Designing a minibinder against AP-4-A phosphorylase

The target was AP-4-A phosphorylase from the Microgenomates group.

Target sequence: MHNHAPHNYNCPLCLAIQGIESDATMMKQADIFYRDDLVMAAINSKFIGNNPGHIIVFPVTHYENLYDLPEKEGNRIMNIAKEITLALKEIRKCDGTMILQNNEPASGQHAFHYHLHIFPRFEGDELHANMSDSRVATPEERKPFSSAMKEYFNK

Starting binder sequence: SEEQREKVEEVVQDAYLIIQQGGDKEKVKEFLQNHLEETGVESLEELLERVKELVEEEAPYYLNFFNF

A model of the two together, with the target as the first chain:
């Protein structure tokens, strides 16, 4: 067992799944652009470097990391990730897409609910050099990105 | 008091939420400052000492976010 969540863990992704918002929740309901019976997808509350509006995809059932993720949820996550990357190609006109997922604090996992990050990538964007340059974006800053994804997924 | 302790524990849980969603040290400091009065703790320095004790015991991988 390689789980690190503290006792009485209050999971921010579970709160979002339940529709709960407070001044401590950075993710807002308006960030969510996709949900089905197994997965949810949203604009990440954190903007990294000059790469605003990247996506996270996560299971609606709480699984802390990849080691705990059942095959069914994993398959659905990758299927939805495929659709999201195609949406990003259309909407953002990016030159590529990047996917990453962290397990355990040593790798940078800070929220102990499995989530797959999806980034639009552009030639010369130097995202790897700027990974530590990050901030929580305002809901207003995130709105254009979530709106575009909602429009794509509602057609 | 036990009421004060419960409020400090609630603030710690909220600080964890902030960290988990990409908040940095400055966001954490701001949050503690804004909620200091409702804890009943006399100063940010005192609140920080109490928070760090809980963090070190419960979630030491977050401790760095409280070093400001």
């Amino acid at each position: 067992m390689h789980n690190h969540a503290p006792h009485n863990y209050n999971c921010p992704l579970c709160l979002a799944i339940q529709g709960i918002e407070s001044d401590a929740t950075m993710m807002k309901q308006a960030d969510i652009f996709y949900r089905d019976d197994l997965v949810m997808a949203a604009i990440n509350s954190k903007f990294i470097g000059n790469n605003p509006g990247h996506i996270i995809v996560f299971p609606v059932t709480h699984y802390e990391n990849l080691y705990d993720l059942p095959e069914k949820e994993g398959n659905r996550i990758m299927n939805i990730a495929k659709e999201i990357t195609l949406a990003l190609k259309e909407i953002r006109k990016c030159d590529g897409t990047m996917i990453l997922q962290n397990n355990e604090p040593a790798s940078g996992q800070h929220a102990f609910h499995y989530h797959l990050h999806i980034f639009p990538r552009f030639e010369g964007d130097e995202l790897h050099a700027n990974m530590s340059d990050s901030r929580v974006a305002t809901p207003e800053e995130r709105k254009p990105f979530s709106s575009a994804m909602k429009e794509y997924f509602n057609k | 008091s036990e009421e004060q302790r419960e409020k400090v524990e609630e603030v710690v849980q909220d600080a964890y939420l902030i960290i988990q969603q990409g908040g940095d040290k400055e966001k954490v400091k701001e949050f503690l400052q804004n909620h200091l009065e409702e804890t009943g703790v006399e100063s940010l320095e005192e609140l920080l000492e109490r928070v760090k004790e809980l963090v070190e015991e419960e979630a030491p991988y977050y401790l760095n976010f409280f070093n400001f």

All structures and binding outcomes described here came from computation, and none was measured.

The first round made the mutation I18E in the binder's first helix, and it was predicted to be severely damaging. I18 had only grazed the target's A24 and M26, yet with glutamate the binder could not be placed reliably on the target. A charge beside these nonpolar side chains may have been costly, because it would shed water without finding a partner. The starting design remained the reference, the best so far.

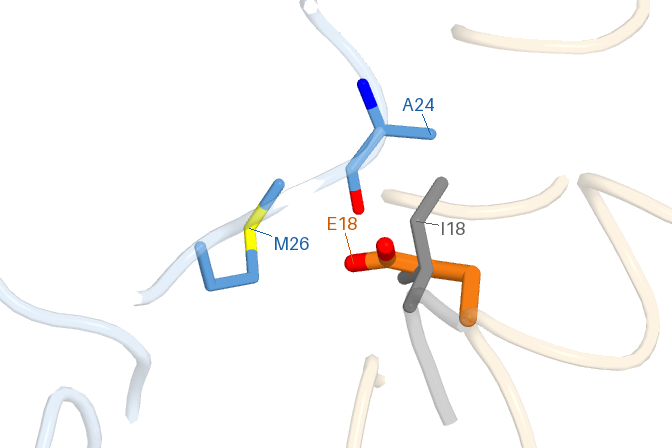
I18E near the target's A24 and M26, with the variant laid onto the earlier design's pose, the old side chain in gray, the new one in orange and target residues in blue. These views use one predicted model apiece and draw its polar contacts as dashes; some don't hold up in repeat predictions, and the text doesn't count them.

Round two, K27F in the second helix, was predicted to be advantageous. The lysine had just reached the target's M26, whereas phenylalanine rested against both M26 and V136, nonpolar partners that plausibly suited a ring better than a charged chain. Nearby, the backbone of the binder's G22 gained a hydrogen bond to the target's K46, and the binder's D24 gained one to the backbone of V136. An unfavorable approach between the binder's D14 and the target's D23, both acidic, disappeared, though so did a hydrogen bond from the binder's Q20 to the target's Y9. This design became the reference.

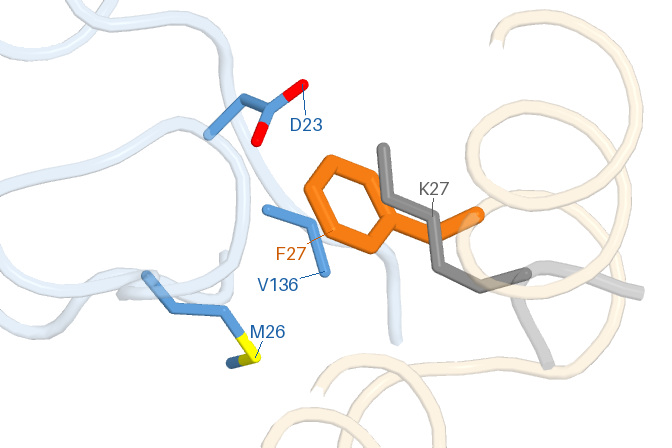
K27F with the target's D23, M26 and V136.

H35L, also in the second helix, came next and was predicted to be highly damaging. The histidine had formed a hydrogen bond with the target's D23, and the leucine variant had no dependable bound arrangement. Leucine offers nothing to a carboxylate, so losing this polar pairing was a likely cause.

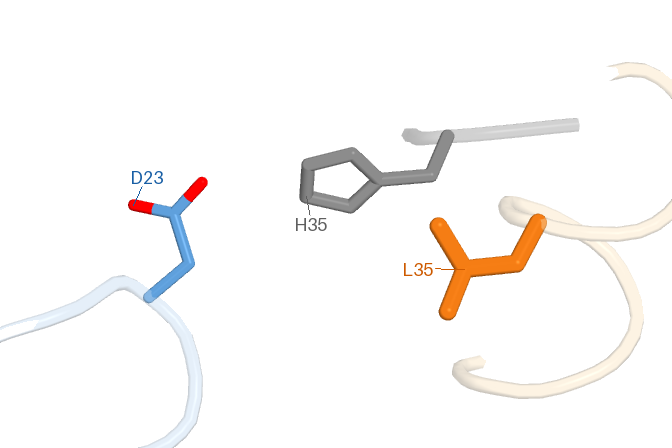
H35L with the target's D23.

Round four combined Q21P with F27L, a pair predicted to be severely damaging. Q21, in the first helix, had touched the target's P12 and M26 and hydrogen-bonded to the backbone of A24 and M26. Proline kept only the M26 contact, and it also tends to disrupt helices. Leucine at binder position 27 still reached the target's V136 but no longer M26. The two effects could not be separated, and neither mutation was kept.

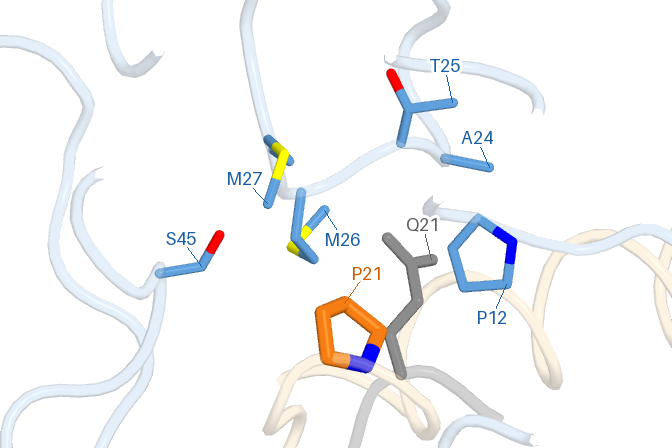
Q21P with the target's P12, A24, T25, M26, M27 and S45.

The loop mutation G22Q was predicted to be tolerated, leaving the design about level with the reference. Glutamine preserved the backbone hydrogen bond to the target's K46, leaned against K46 and H110, and added a hydrogen bond to H110. Meanwhile the binder's D24 lost its bond to the target's V136. The gains and the loss may have cancelled, and glycine stayed.

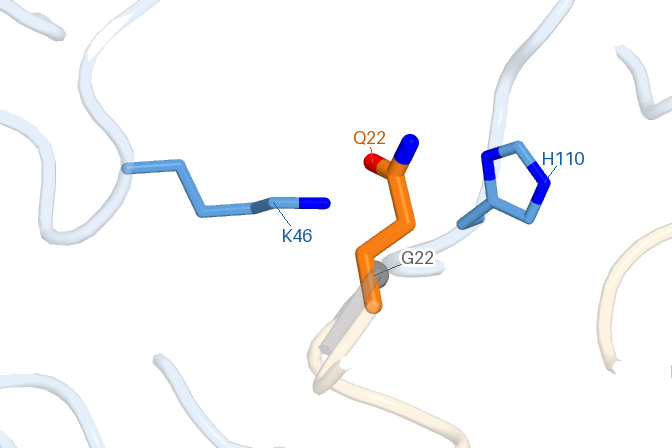
G22Q with the target's K46 and H110.

In round six, Q21M was predicted to be damaging. Methionine retained the contacts with the target's P12 and M26 and added L13, but it could not reproduce glutamine's hydrogen bonds to the backbone of A24 and M26. The bond from the binder's D24 to V136 also went. Extra nonpolar contact apparently did not make up for leaving backbone groups without their partner.

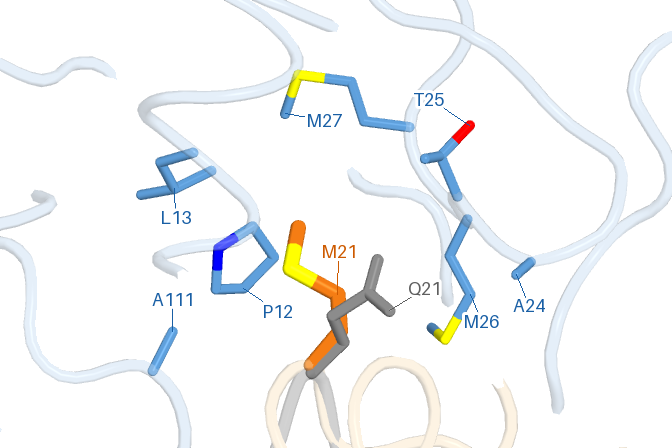
Q21M with the target's P12, L13, A24, T25, M26, M27 and A111.

A59L, in the loop before the fourth helix, was predicted to be strongly damaging. Alanine had lightly touched the target's P6, and leucine made fuller contact with it. Elsewhere, the binder's L17 and Q20 gained contacts around the target's Y9, N10 and P12, while its G22 and D24 lost their hydrogen bonds to K46 and V136. This suggested that the larger side chain had shifted the whole binder, improving one edge at the expense of the other.

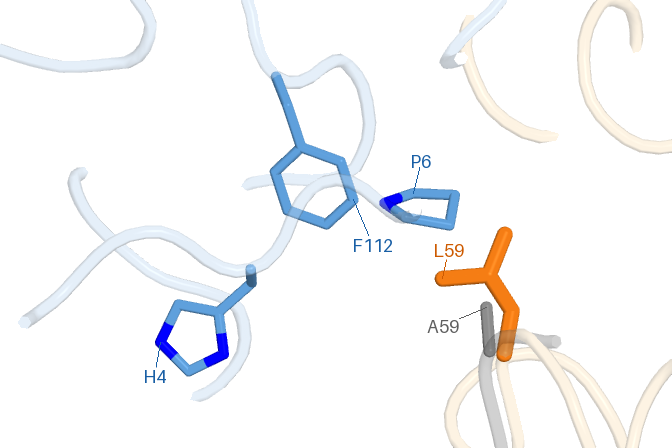
A59L with the target's H4, P6 and F112.

Round eight introduced L17F in the first helix and was predicted to be advantageous. Leucine had lain against the target's P12, L15 and A24; phenylalanine kept all three and extended to N10 and T25. The broad ring probably covered this partly nonpolar patch more completely. Farther away, the binder's D24 gained contact with the target's R135, Y61 gained a hydrogen bond to the backbone of the target's H4, and F65 reached the target's G108. The new reference carried both K27F and L17F.

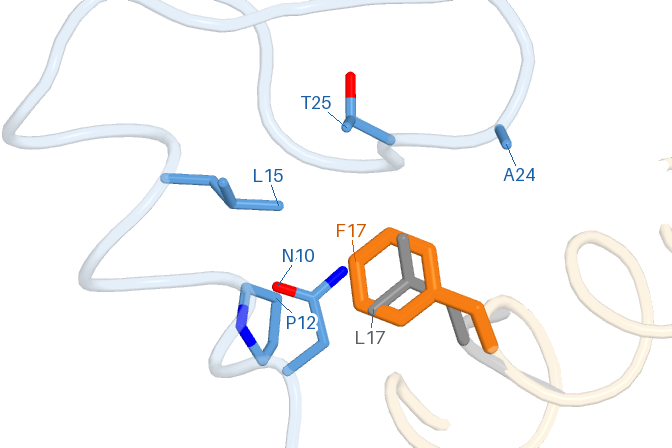
L17F with the target's N10, P12, L15, A24 and T25.

For Y61M, in the fourth helix, the predicted effect was damaging. Tyrosine had sat against the target's P105 and F112 while bonding to the backbone of H4. Methionine touched all three but made no hydrogen bond, and the binder's F65 lost its contacts with the target's G108 and H110. Tyrosine's pairing of a rigid ring with a hydroxyl seemed to hold this end of the interface better than a flexible chain did.

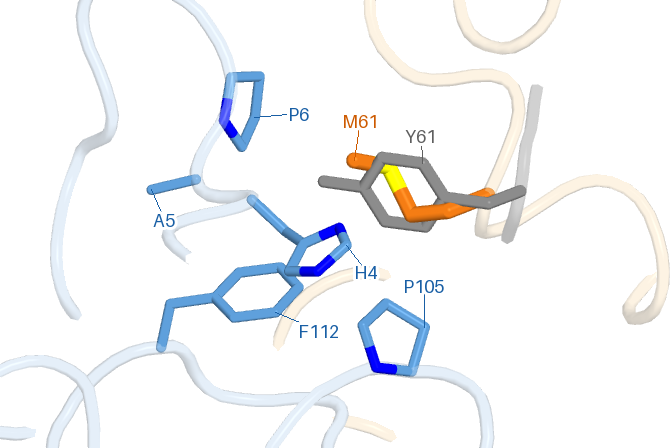
Y61M with the target's H4, A5, P6, P105 and F112.

Round ten tried F17W, which was predicted to be damaging. Tryptophan touched the same five target residues as phenylalanine and even added a hydrogen bond to the backbone of N10, so the contacts did not explain the result. The larger ring may simply have fitted less comfortably.

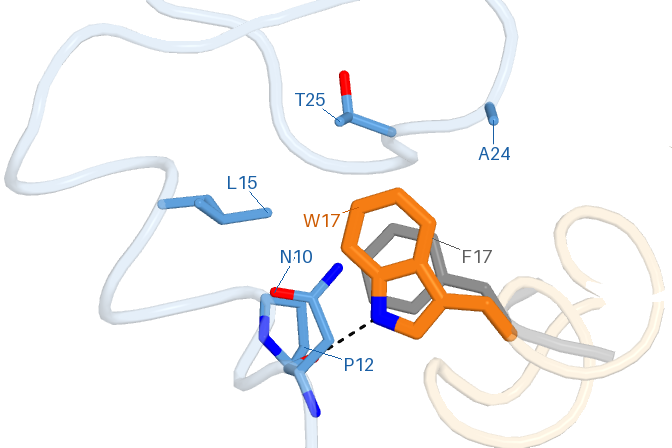
F17W with the target's N10, P12, L15, A24 and T25.

H35Q and Y61M together were predicted to be severely damaging. Methionine again lacked the hydrogen bond to the target's H4, and glutamine, although polar, made no lasting contact in place of histidine's bond to the target's D23. The binder's F31 also lost touch with the target's A24. Since Y61M alone had cost less against the same reference, H35Q appeared to add harm of its own. Like leucine before it, glutamine did not stand in for histidine.

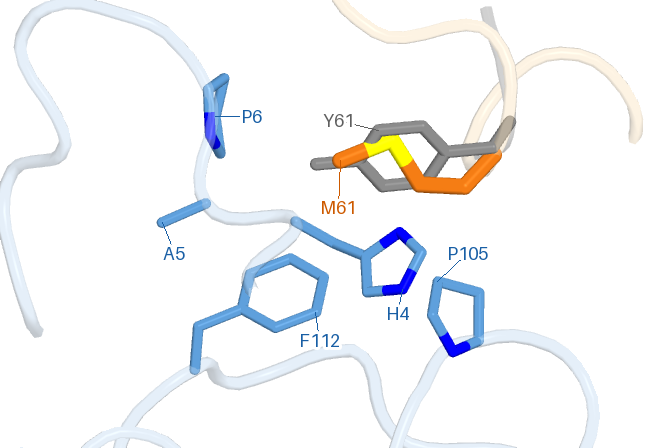
Y61M, from the variant also carrying H35Q, with the target's H4, A5, P6, P105 and F112.

In round twelve, the first-helix mutation Q20I was predicted to be damaging. Glutamine had skimmed the target's P6, Y9, H110 and A111, while isoleucine settled against Y9 alone. Three interactions elsewhere vanished: the hydrogen bonds from the binder's H35 to the target's D23 and from Y61 to the target's H4, and the contact of Y62 with the target's H110. A branched side chain here may have changed how the binder was seated.

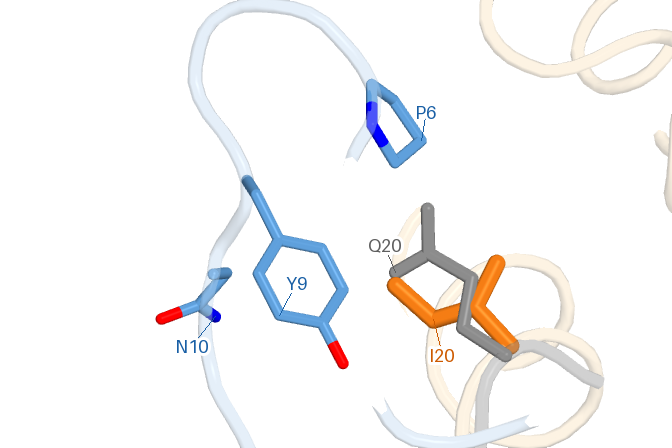
Q20I with the target's P6, Y9 and N10.

Round thirteen paired E10K with F65Y, and the combination was predicted to be advantageous. Binder position 10, in the first helix, had no persistent target contact with either side chain. In the fourth helix, F65 had touched the target's P105, G108 and H110. Tyrosine stayed against G108 and H110 and added hydrogen bonds to the backbone of P105 and G108, while the binder's A59 lost contact with the target's P6. The new hydroxyl offered a plausible explanation, but neither mutation was tested alone, and the charge reversal could also have mattered. Both entered the reference.

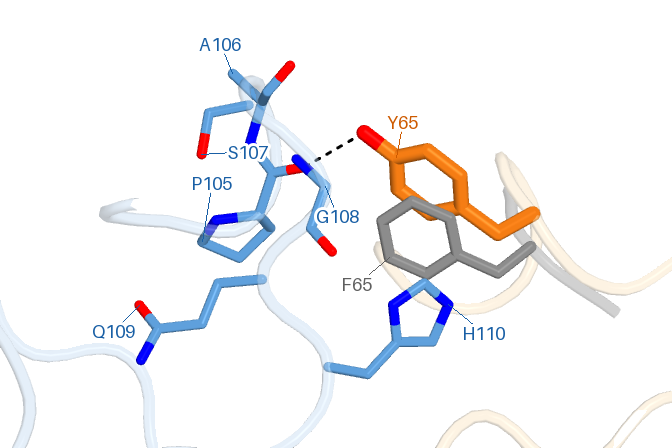
F65Y with the target's P105, A106, S107, G108, Q109 and H110.

The loop mutation G23R was predicted to be highly damaging. Glycine had been only marginally in touch with the target's M26 and V136, and arginine pressed against both. However, the binder's D14 and I18 lost contact with the target's A24, and the binder's D24 lost R135. A long, charged side chain probably suited this nonpolar spot poorly, and the loop may also have needed glycine's flexibility.

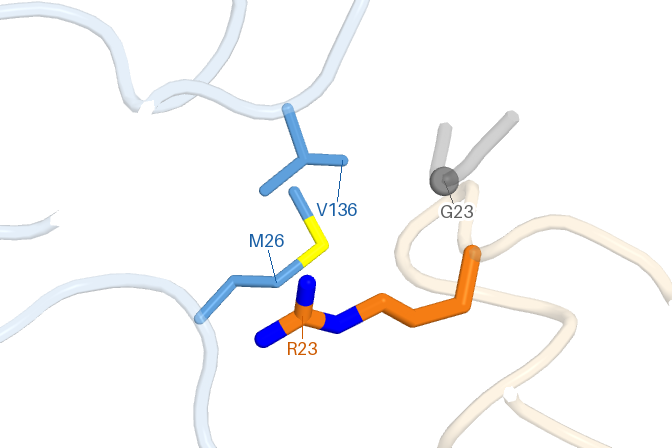
G23R with the target's M26 and V136.

Round fifteen, F17L with F27D, was predicted to be severely damaging. Leucine gave up the target's N10 and T25, undoing the gain of round eight. Aspartate scarcely reached the target's V136, where phenylalanine had rested, and put a charge beside a nonpolar side chain. The binder's D24 lost both R135 and V136, and Y65 lost its hydrogen bond to the target's G108. Both mutations probably contributed, in unknown shares.

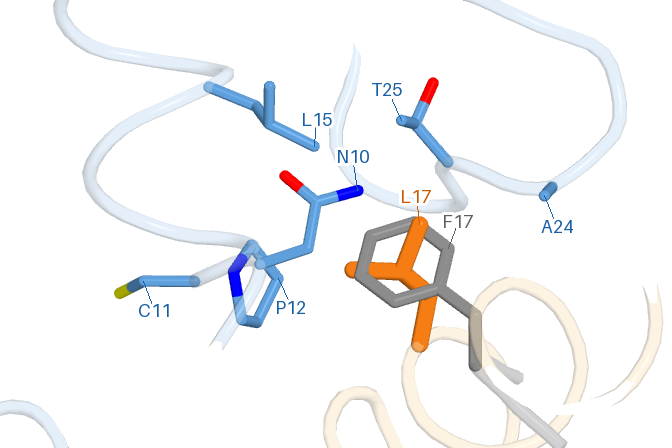
F17L with the target's N10, C11, P12, L15, A24 and T25.

Q21L and D24S followed, with an effect predicted to be strongly damaging. No trustworthy complex emerged for this variant. Leucine could not supply Q21's hydrogen bonds to the backbone of the target's A24 and M26, and serine shortened and neutralized a loop residue that had engaged the target's R135 and V136. The result agreed with the other substitutions at binder position 21, but D24S was never isolated.

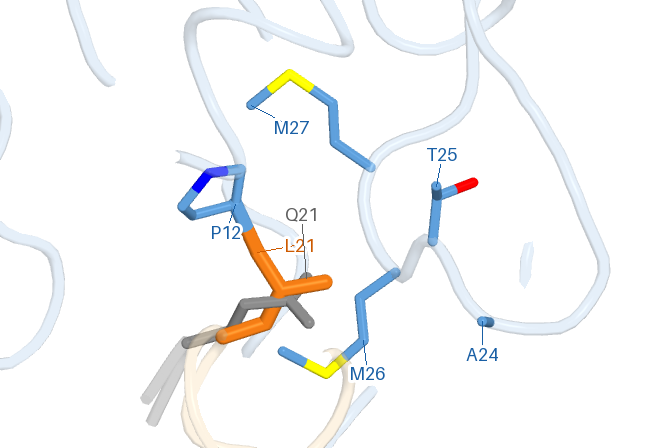
Q21L with the target's P12, A24, T25, M26 and M27.

Round seventeen applied Q21M to the current reference, where it was predicted to be severely damaging, more so than in round six. Methionine touched the target's P12, T25 and M26 but again lacked the backbone hydrogen bonds. The binder's D24 also lost R135, and Y65 lost its bond to G108. Harm in two backgrounds strengthened the inference that glutamine's amide mattered.

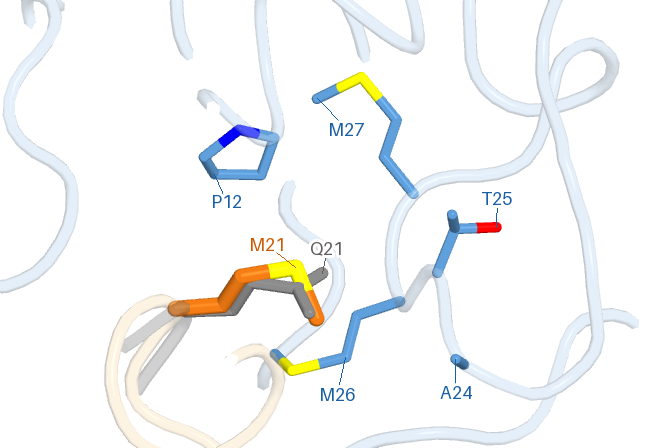
Q21M with the target's P12, A24, T25, M26 and M27.

I19Y, in the first helix, was predicted to be highly damaging. Isoleucine had only brushed the target's H110, tyrosine made no consistent target contact, and the binder's D24 lost touch with R135. These small changes did not account for so large an effect; the bulkier residue might have disturbed the binder's own fold.

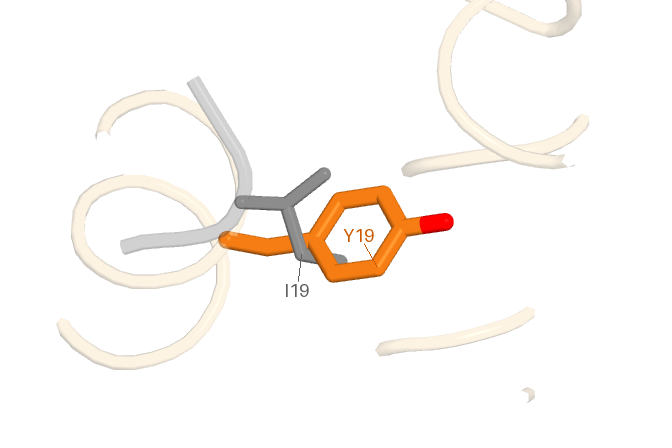
I19Y, with no target residue close enough to be drawn.

The best design overall came from round thirteen and carried E10K, L17F, K27F and F65Y. It was predicted to be far better than the starting design, and its interface was modelled with confidence.

Final binder sequence: SEEQREKVEKVVQDAYFIIQQGGDKEFVKEFLQNHLEETGVESLEELLERVKELVEEEAPYYLNYFNF

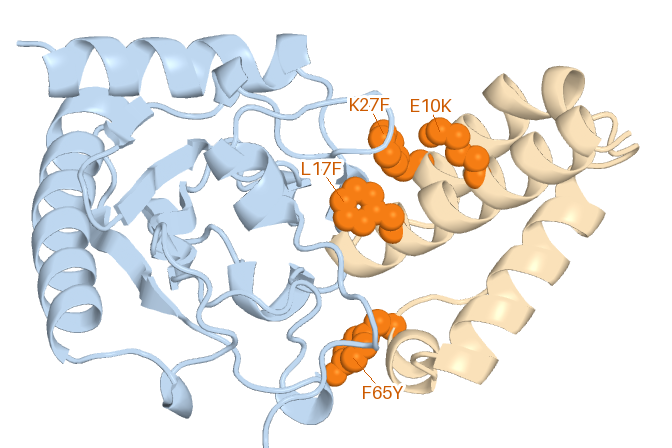
The whole final complex, with the target in pale blue, the binder in pale orange and the side chains that differ from the start as orange spheres.

For this target, the predictions favored aromatic rings on nonpolar patches, combined with well-placed hydrogen bonds, many of them to the target's backbone. Phenylalanine was preferred at binder position 17, over the target's P12, L15 and A24, where leucine and tryptophan both did less well. It was also preferred at position 27, against the target's V136. The polar anchors were the binder's Q21, bonding to the backbone of the target's A24 and M26, and H35, bonding to the target's D23. In the fourth helix, the predictions favored tyrosine at position 61, reaching the target's H4, P105 and F112, and, less certainly, at position 65, bonding to P105 and G108. The binder's D24, F31 and Y62 also contacted the target in the best design, though none was tested alone.

The predictions argued against charged side chains at binder positions 18, 23 and 27, near the target's nonpolar M26 and V136, and against trading the hydrogen-bonding side chains at 21, 35 and 61 for nonpolar ones. They also favored keeping the binder's I19, Q20, G23 and A59, where even lightly touching residues proved costly to replace. Added contact at one position was not enough by itself, and it often came with losses elsewhere in the interface.